Researcher: The target is a CBM-cenC domain-containing protein from Hymenobacter: MKNFLWVAALIGLAACSSSDEKKVDANTLTSTSFEEIAGWGVDMGTLSRERAHTGVYALKVDNAHDFSLTYDVVVGQVSPRKIKKINVHGWVFLPSTNTNAILGLQVTDPSQDNKAIWGDGIKMDEAVKDYNKWVEVSKDMEMPAELAPTHHLKMYLWRAGAIDPVYADDLSIQVIE

The starting antibody Fv, numbered sequentially along each chain, is: VH: EVQLQQSGPELVQPGASVKISCKTSGYLKPNAIIHWVKQSHGKSLEWIGGIRLDTGETSYKQSFKDKATLTVDKSSSTAYMELNSLTSEDSAVYYCATTKFEYWGQGTLVTVSA VL: DILLTQSPAILSVSPGERVSFSCRASQSVDMKLHWFQQRINGSPRLLIEYIFIRASGIPSRFSGSGSGTDFTLTINSVESEDIADYYCQQTKSLPYTFGSGTKLEIK

This is the structural model for those sequences.
């Protein structure tokens, strides 16, 4: 299994440690340009160099890959407090109107055989009005009241029946409540 | 805002045909599909078929293949469904809906007299 | 054809209660399972698509869950405006099919 431990790069922070590694904001669960993929795993074939918003790599889904690399964390390992609300933010590229995809989020419960007990997403056929260019997308999502520290929070790019390839880059999840 | 406006109610005799219109307004993707759905009184929804607005290509549920004919007039942004050889079992409300069933027409009541 | 079986046929609850609607598919529909609301004299309204993603404008009290062949729509705290029939739908395979429906009533 090819998993990378990612120390998230913080962009725009004041440079208190000029020679140190980039630091993660305490409220940031993940933030990546896919130049590093800590917290993201499986299906490495969805890490593409065909186009990127920043850097070299972006996620891609197509007829060969319905789901991208997946962010997957145990909630209690990434937040000492109950998460009530998150912001999901990223950049997406749709080549044409013949594409439909979802930036999907799920909470799964290992005690219930990894059943998805909650989900939400950014639907690109609603959020994206410009094609053949990178478009910024963002959505605030309320977490389920039953969210527990043992649950897994997952995020992935999902083809959802898209015909043309779809790309995502510069993805982040921020705790906002 | 996408809106689907259907033609008004029809009271028809057995054996007749009826043609229902579904006029679209607002932005639809070029490859949008208009679906047609039947709902008999007090019963569930039944998918009849769909038609691509840009190509006119159709798909049908097998049981409706000889009953319904779907067409589109691109110049007026209007989809049509013709039901032929009507019987009392065809009495229902008929809906049109967009590609992901995200927008629906108001329904067209067809009543086939006994 | 993929058969969708909804249960129960009728749910009768008080305002503020939590309710769940069951939908079972005769075979896997992957994630292509959707939910609709239909009020009396109204057209169907898309509530949830792809098992758990709320359609635009749908209140957060509506949620979906499930996988494979077993799916649930939940209203966390029922409001009077939620009186309606509720249908599941699959779009995995043609012909697309709807469930038999569950009627929500207020006691």
């Amino acid at each position: 299994m090819k998993n990378f431990l990612w120390v998230a790069a913080l962009i725009g922070l004041a440079a208190c440690s000029s020679s140190d590694e980039k630091k993660v904001d305490a409220n940031t669960l993940t933030s990546t340009s896919f130049e590093e993929i800590a917290g993201w795993g499986v299906d490495m074939g969805t890490l593409s160099r065909e186009r990127a918003h920043t850097g070299v790599y972006a996620l891609k889904v197509d007829n060969a890959h319905d789901f991208s690399l997946t962010y997957d964390v145990v909630v209690g390992q990434v937040s000492p407090r109950k998460i009530k609300k998150i912001n999901v933010h990223g950049w997406v590229f749709l080549p044409s109107t013949n594409t439909n995809a979802i930036l999907g989020l799920q909470v799964t419960d290992p005690s219930q055989d990894n059943k998805a007990i909650w989900g939400d997403g950014i639907k690109m056929d609603e959020a994206v009005k410009d094609y053949n260019k990178w478009v910024e997308v963002s959505k605030d999502m309320e977490m389920p009241a039953e969210l527990a520290p043992t649950h897994h929070l997952k995020m992935y790019l999902w083809r959802a029946g898209a015909i043309d390839p779809v790309y995502a880059d510069d993805l982040s999840i921020q705790v906002i409540e | 805002e996408v809106q689907l406006q259907q033609s008004g109610p029809e009271l028809v005799q057995p054996g007749a045909s009826v043609k229902i219109s579904c006029k679209t307004s607002g932005y639809l993707k070029p490859n949008a599909i208009i679906h047609w759905v039947k709902q008999s009184h007090g019963k569930s929804l039944e998918w009849i078929g769909g038609i691509r607005l840009d190509t006119g290509e159709t798909s049908y549920k097998q049981s409706f293949k000889d009953k319904a004919t779907l067409t589109v007039d691109k110049s007026s942004s209007t989809a049509y469904m013709e039901l032929n050889s009507l019987t009392s079992e065809d009495s229902a409300v008929y809906y049109c809906a967009t590609t992901k069933f995200e927008y629906w027409g108001q329904g067209t009541l067809v009543t086939v007299s006994a | 054809d993929i058969l969708l079986t909804q249960s129960p046929a009728i749910l009768s609850v008080s305002p503020g209660e939590r309710v769940s609607f069951s939908c079972r598919a005769s075979q896997s529909v992957d994630m292509k399972l959707h939910w609709f609301q239909q009020r009396i004299n109204g057209s169907p309204r898309l509530l949830i698509e792809y098992i758990f993603i709320r359609a635009s404008g749908i209140p957060s009290r509506f949620s979906g869950s499930g996988s494979g062949t077993d799916f649930t729509l939940t209203i966390n705290s029922v409001e009077s405006e939620d009186i309606a029939d509720y249908y599941c739908q699959q779009t995995k395979s043609l012909p697309y099919t709807f469930g038999s429906g569950t009627k929500l009533e207020i006691k």

Modeller: All structures and effects here come from computational prediction, and real binding may differ.

Researcher: The first round is light-chain M31L/I53R/S56R. M31 touches target F67 and W158, I53 touches target I102 and D120, and S56 has no steady partner. Is predicted binding tighter, looser or the same?

Modeller: Looser. The antibody has no reliable placement, so the contacts cannot show which replacement is responsible.

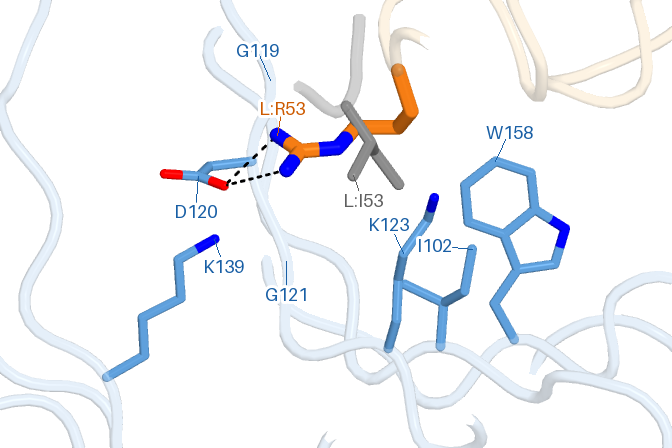
Light-chain I53R near target I102, D120 and K123, with the old side chain gray, the new one orange and target residues blue. Dashes in these pictures mark polar contacts in a single prediction; the text goes by what most predictions agree on, which may be fewer bonds.

Researcher: Next is heavy-chain N31Y with light-chain E49D. N31 hydrogen-bonds to target N98, while E49 forms a salt bridge with target K123, close to the like-charged E126. Which way does this push predicted binding?

Modeller: Downward, with no dependable pose. Tyrosine may not fit, or the shorter aspartate may fall short of K123. The starting design stays.

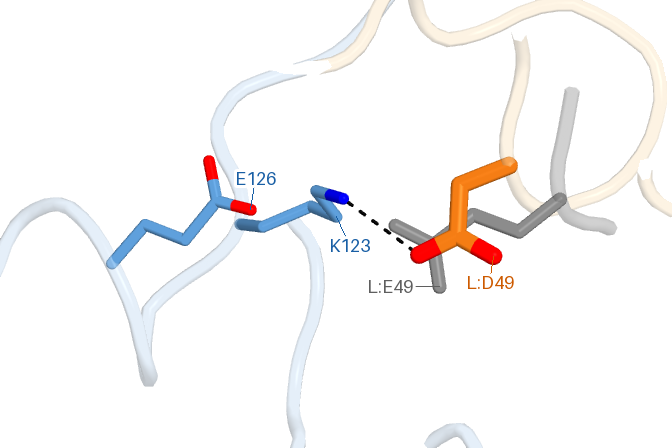
Light-chain E49D near target K123 and E126.

Researcher: Light-chain F52, in CDR-L2, lies against target Q106 and G119. Is the F52T variant a stronger binder?

Modeller: Yes, it is predicted to be far stronger, and becomes the working design. Threonine meets target A116, W118 and G119, though light-chain I53 loses target I102. A small, branched side chain probably sits against this strand more easily than a bulky ring.

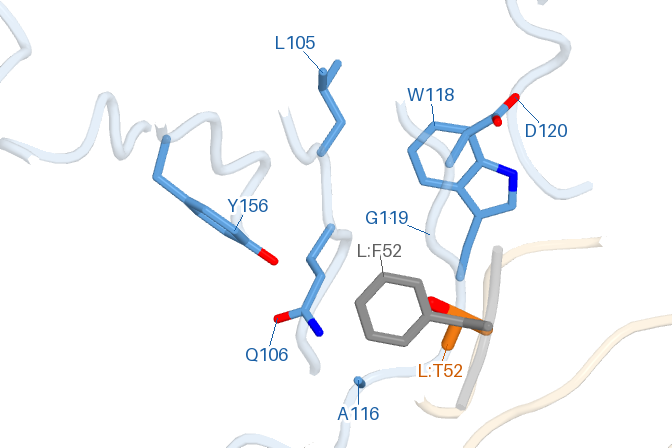
Light-chain F52T near target Q106, A116, W118 and G119.

Researcher: In CDR-H1, heavy-chain K29 touches target D125 and hydrogen-bonds to the T99 backbone, while heavy-chain P30 grazes target T97. What is the verdict on K29R/P30G?

Modeller: About the same predicted binding, so neither is kept. Arginine repeats lysine's contacts, and glycine also only grazes T97.

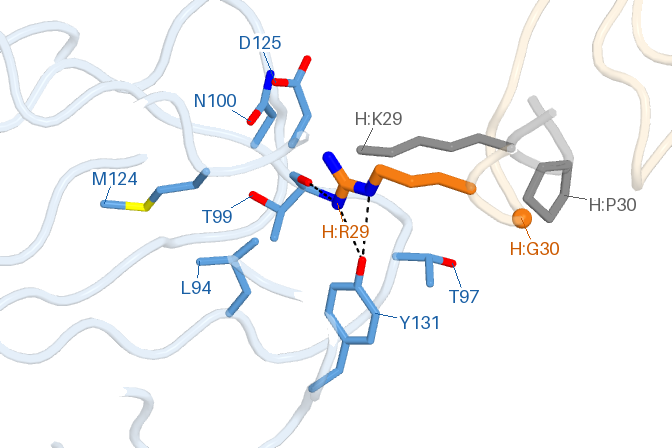
Heavy-chain K29R/P30G near target T97, T99 and D125.

Researcher: Now take heavy-chain K29R/P30G with light-chain I53L, where isoleucine touches target D120. In which direction does binding move?

Modeller: Upward in the prediction, and all three enter the working design. Leucine reaches target I102, G119, D120 and K123. Heavy-chain R29 adds a hydrogen bond to target Y131, and G30 also brushes target N98. Since the heavy-chain pair alone changes little, leucine makes the difference here, perhaps because branching farther from the backbone fits better.

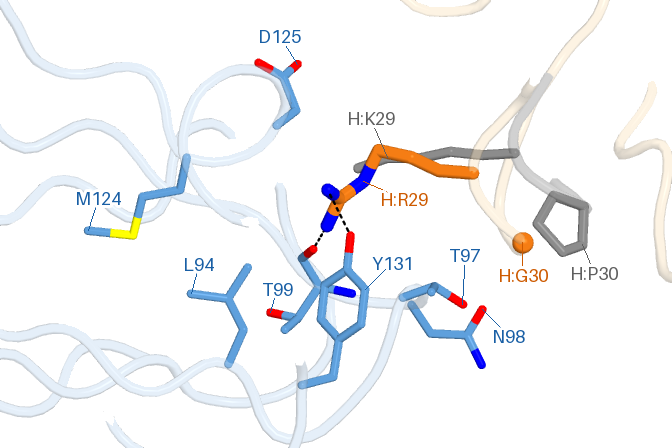
Heavy-chain K29R/P30G near target N98, T99, D125 and Y131.

Researcher: Does heavy-chain G30A with light-chain L53I, at those same contacts, give a stronger binder?

Modeller: No, it is predicted to be weaker. Isoleucine retains only target D120, and alanine only skims target T97. That supports leucine's better fit, though alanine may share the blame.

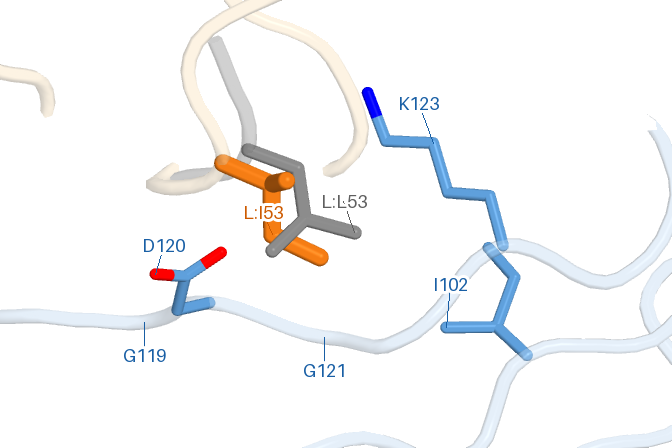
Light-chain L53I near target I102, G119, D120 and K123.

Researcher: Heavy-chain Y27 makes glancing contact with target T97 and Y131. Is Y27M tighter, looser or the same?

Modeller: About the same, as modelled, and it is not kept. Methionine finds no steady partner, so the ring's contacts probably matter little.

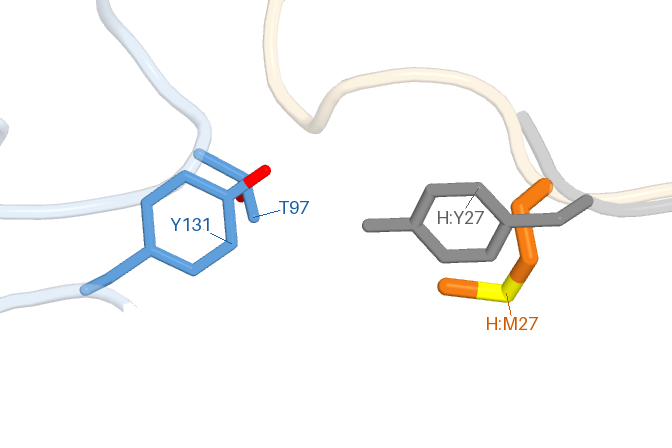
Heavy-chain Y27M near target T97 and Y131.

Researcher: Next comes heavy-chain R29F with light-chain T52F/L53I. R29 engages target T99, D125 and Y131, T52 touches target A116 and W118, and L53 spans target I102, G119, D120 and K123. Where does this push binding?

Modeller: Steeply downward in the prediction, with no trustworthy pose. It undoes two favorable replacements and removes arginine's hydrogen-bonding group, and any of these could contribute.

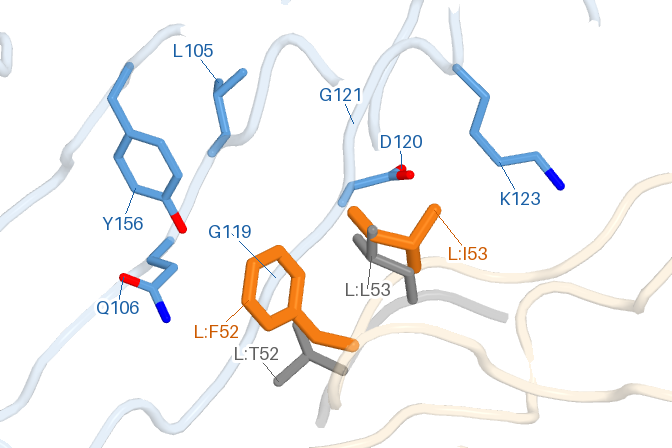
Light-chain T52F/L53I near target Q106, G119 and D120.

Researcher: Is light-chain L53W alone, at that same leucine site, a stronger binder?

Modeller: No, it is expected to be far weaker. Its placement is uncertain, but tryptophan is probably too bulky for the space by target G119 and D120.

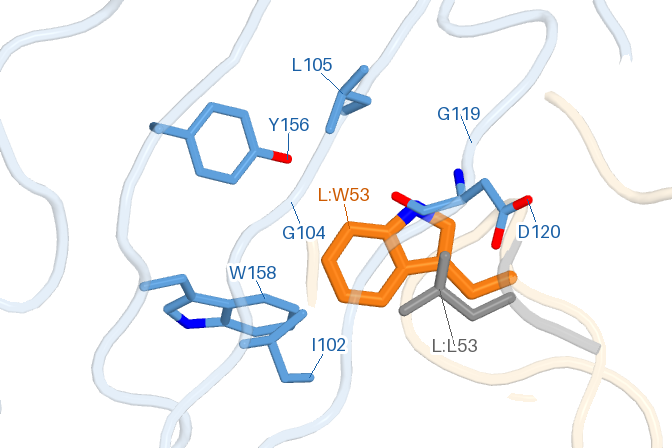
Light-chain L53W near target I102, G119, D120 and W158.

Researcher: Consider heavy-chain G30F/N31Q/K100R. G30 brushes target T97 and N98, N31 touches N98, and K100, in CDR-H3, forms a salt bridge with target D125. What is the verdict?

Modeller: About the same predicted binding, so the working design stays. Phenylalanine contacts target L94, T97, T99, N100, D125 and Y131, while glutamine leaves N98 and grazes D125. Arginine keeps the salt bridge but nears the positive target K123, and heavy-chain E102 nears the negative D125. Repulsion may offset the added packing.

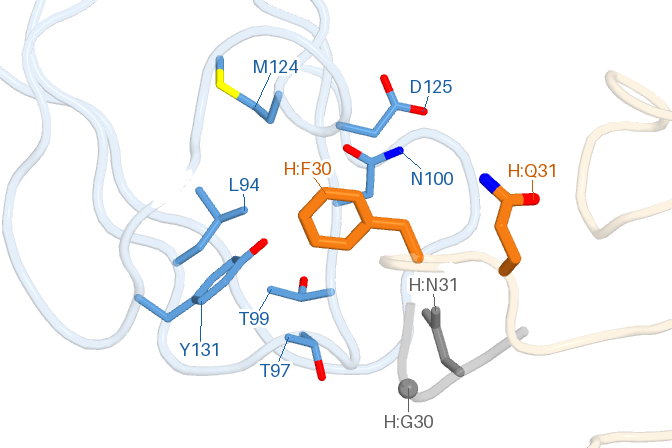
Heavy-chain G30F/N31Q near target T97, T99, D125 and Y131, with the old binder laid onto the new pose.

Researcher: Heavy-chain R29 hydrogen-bonds to target T99 and Y131 and touches D125, while light-chain M31 rests against target F67 and W158. Which way does heavy-chain R29L with light-chain M31S move binding?

Modeller: Sharply downward, by prediction. Leucine touches only T99 and serine has no steady partner, although heavy-chain N31 gains target I163. Losing hydrogen bonds at one site and hydrophobic packing at the other could each be costly.

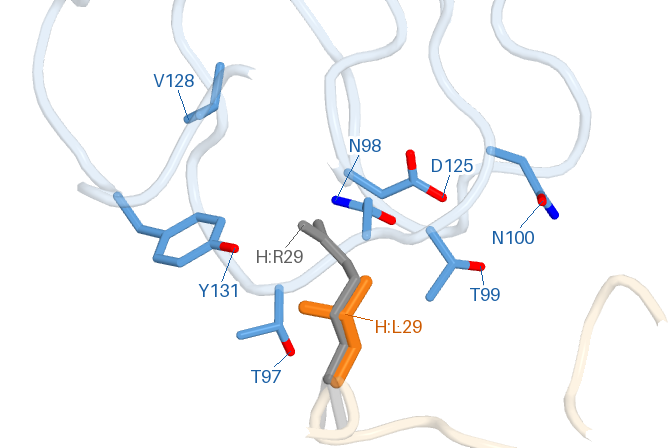
Heavy-chain R29L near target T99, D125 and Y131.

Researcher: Heavy-chain K100 pairs with target D125, light-chain framework residue E49 pairs with target K123, and light-chain L53 lies along target G119 and D120. Is heavy-chain K100H with light-chain E49W/L53Y stronger?

Modeller: No, it is predicted to be much weaker, with no reliable pose. Both salt bridges are probably lost, and tyrosine may crowd position 53.

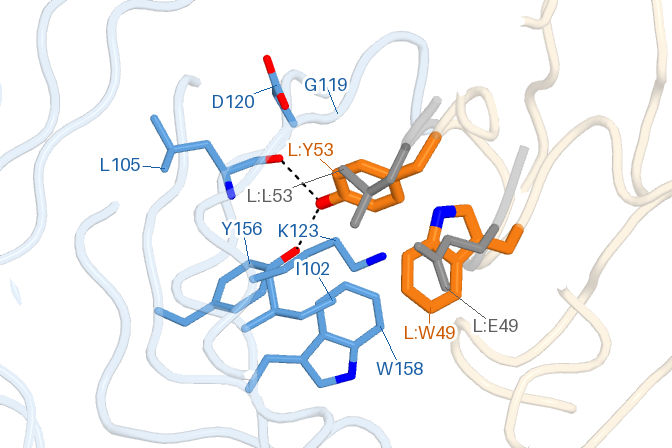
Light-chain E49W/L53Y near target G119, D120, K123 and W158.

Researcher: Starting from those same contacts, is heavy-chain K100E with light-chain L53F tighter, looser or the same?

Modeller: Far looser, as modelled. Glutamate loses target D125, which would repel it, and merely brushes target A160 and G161. Phenylalanine touches target G119, D120 and W158 but gives up I102 and K123, and light-chain R54 loses its backbone hydrogen bond to K123. Charge reversal and ring bulk are both plausible causes.

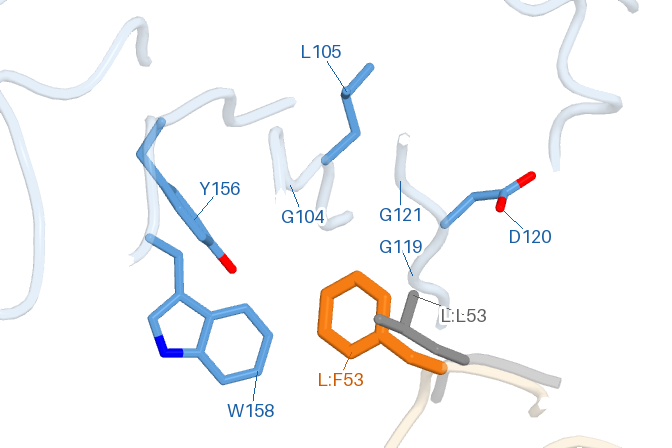
Light-chain L53F near target G119, D120 and W158.

Researcher: Light-chain Y50 touches target I102 and W158, and light-chain T52 touches target A116 and W118. In which direction does Y50L/T52V push binding?

Modeller: Upward in the prediction, and both join the working design. Leucine nestles against target F67, Y156 and W158, while valine meets A116, W118 and G119. Compact hydrophobic side chains seem to suit this aromatic surface, though neither earns credit alone. Elsewhere, heavy-chain R52 gains target I163, while light-chain E49 loses its salt bridge and L53 loses I102.

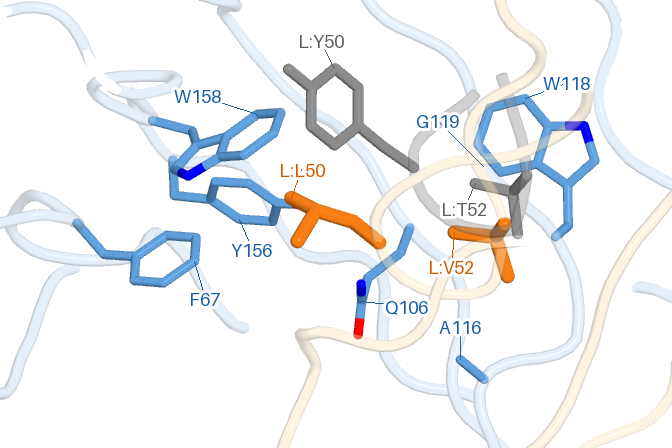
Light-chain Y50L/T52V near target F67, W118, Y156 and W158.

Researcher: Heavy-chain L28 grazes target T97, and heavy-chain G30 lightly touches target T97 through N100 and A162. Is the L28R/G30R variant stronger?

Modeller: Yes, it is predicted to be stronger, and both are kept. R28 contacts target T97 and D125 and hydrogen-bonds to Y131 and the T99 backbone. R30 hydrogen-bonds through its own backbone to target N98, and heavy-chain N31 bonds to the N98 backbone. R28 seems to take over the earlier role of R29, which shifts from D125 to N98 and T99. The richer polar network may explain the gain.

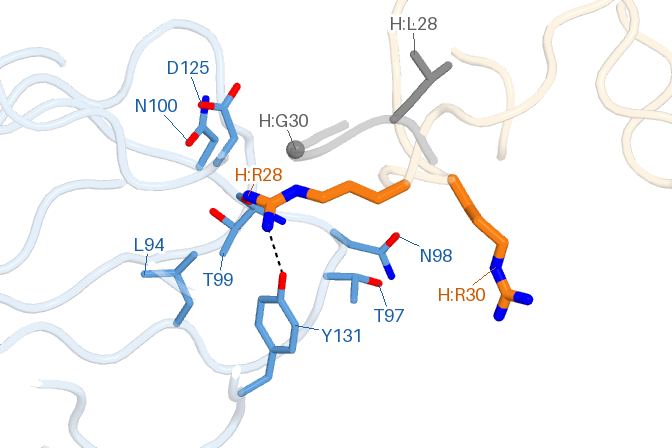
Heavy-chain L28R/G30R near target T97, N98, T99, D125 and Y131.

Researcher: Which design is best overall?

Modeller: This last one, with a confidently modelled interface and far better predicted binding than the start. It carries heavy-chain L28R/K29R/P30R and light-chain Y50L/F52V/I53L: VH: EVQLQQSGPELVQPGASVKISCKTSGYRRRNAIIHWVKQSHGKSLEWIGGIRLDTGETSYKQSFKDKATLTVDKSSSTAYMELNSLTSEDSAVYYCATTKFEYWGQGTLVTVSA VL: DILLTQSPAILSVSPGERVSFSCRASQSVDMKLHWFQQRINGSPRLLIELIVLRASGIPSRFSGSGSGTDFTLTINSVESEDIADYYCQQTKSLPYTFGSGTKLEIK

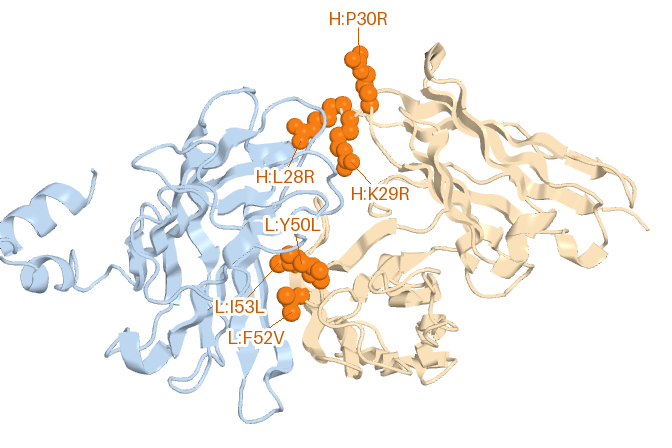
The final complex, with the target pale blue, the binder pale orange and side chains that differ from the start as orange spheres.

Researcher: What does this target want from a binder?

Modeller: The predictions favor compact, mostly hydrophobic side chains in CDR-L2: leucine at light-chain 50 against target F67, Y156 and W158, valine or threonine at 52 against A116, W118 and G119, and leucine at 53 along G119 and D120. Light-chain M31 adds packing against target F67.

In CDR-H1 they favor hydrogen bonding, with arginines at heavy-chain 28 to 30 and asparagine at 31 engaging target T97 through T99, D125 and Y131. Positive charge at heavy-chain 100 looks safest, although K100 ends up against target A160 without its salt bridge.

They disfavor aromatic rings at light-chain 52 and 53. Hydrophobic replacements at heavy-chain 29 and serine at light-chain 31 also look risky, though these appear only alongside other changes.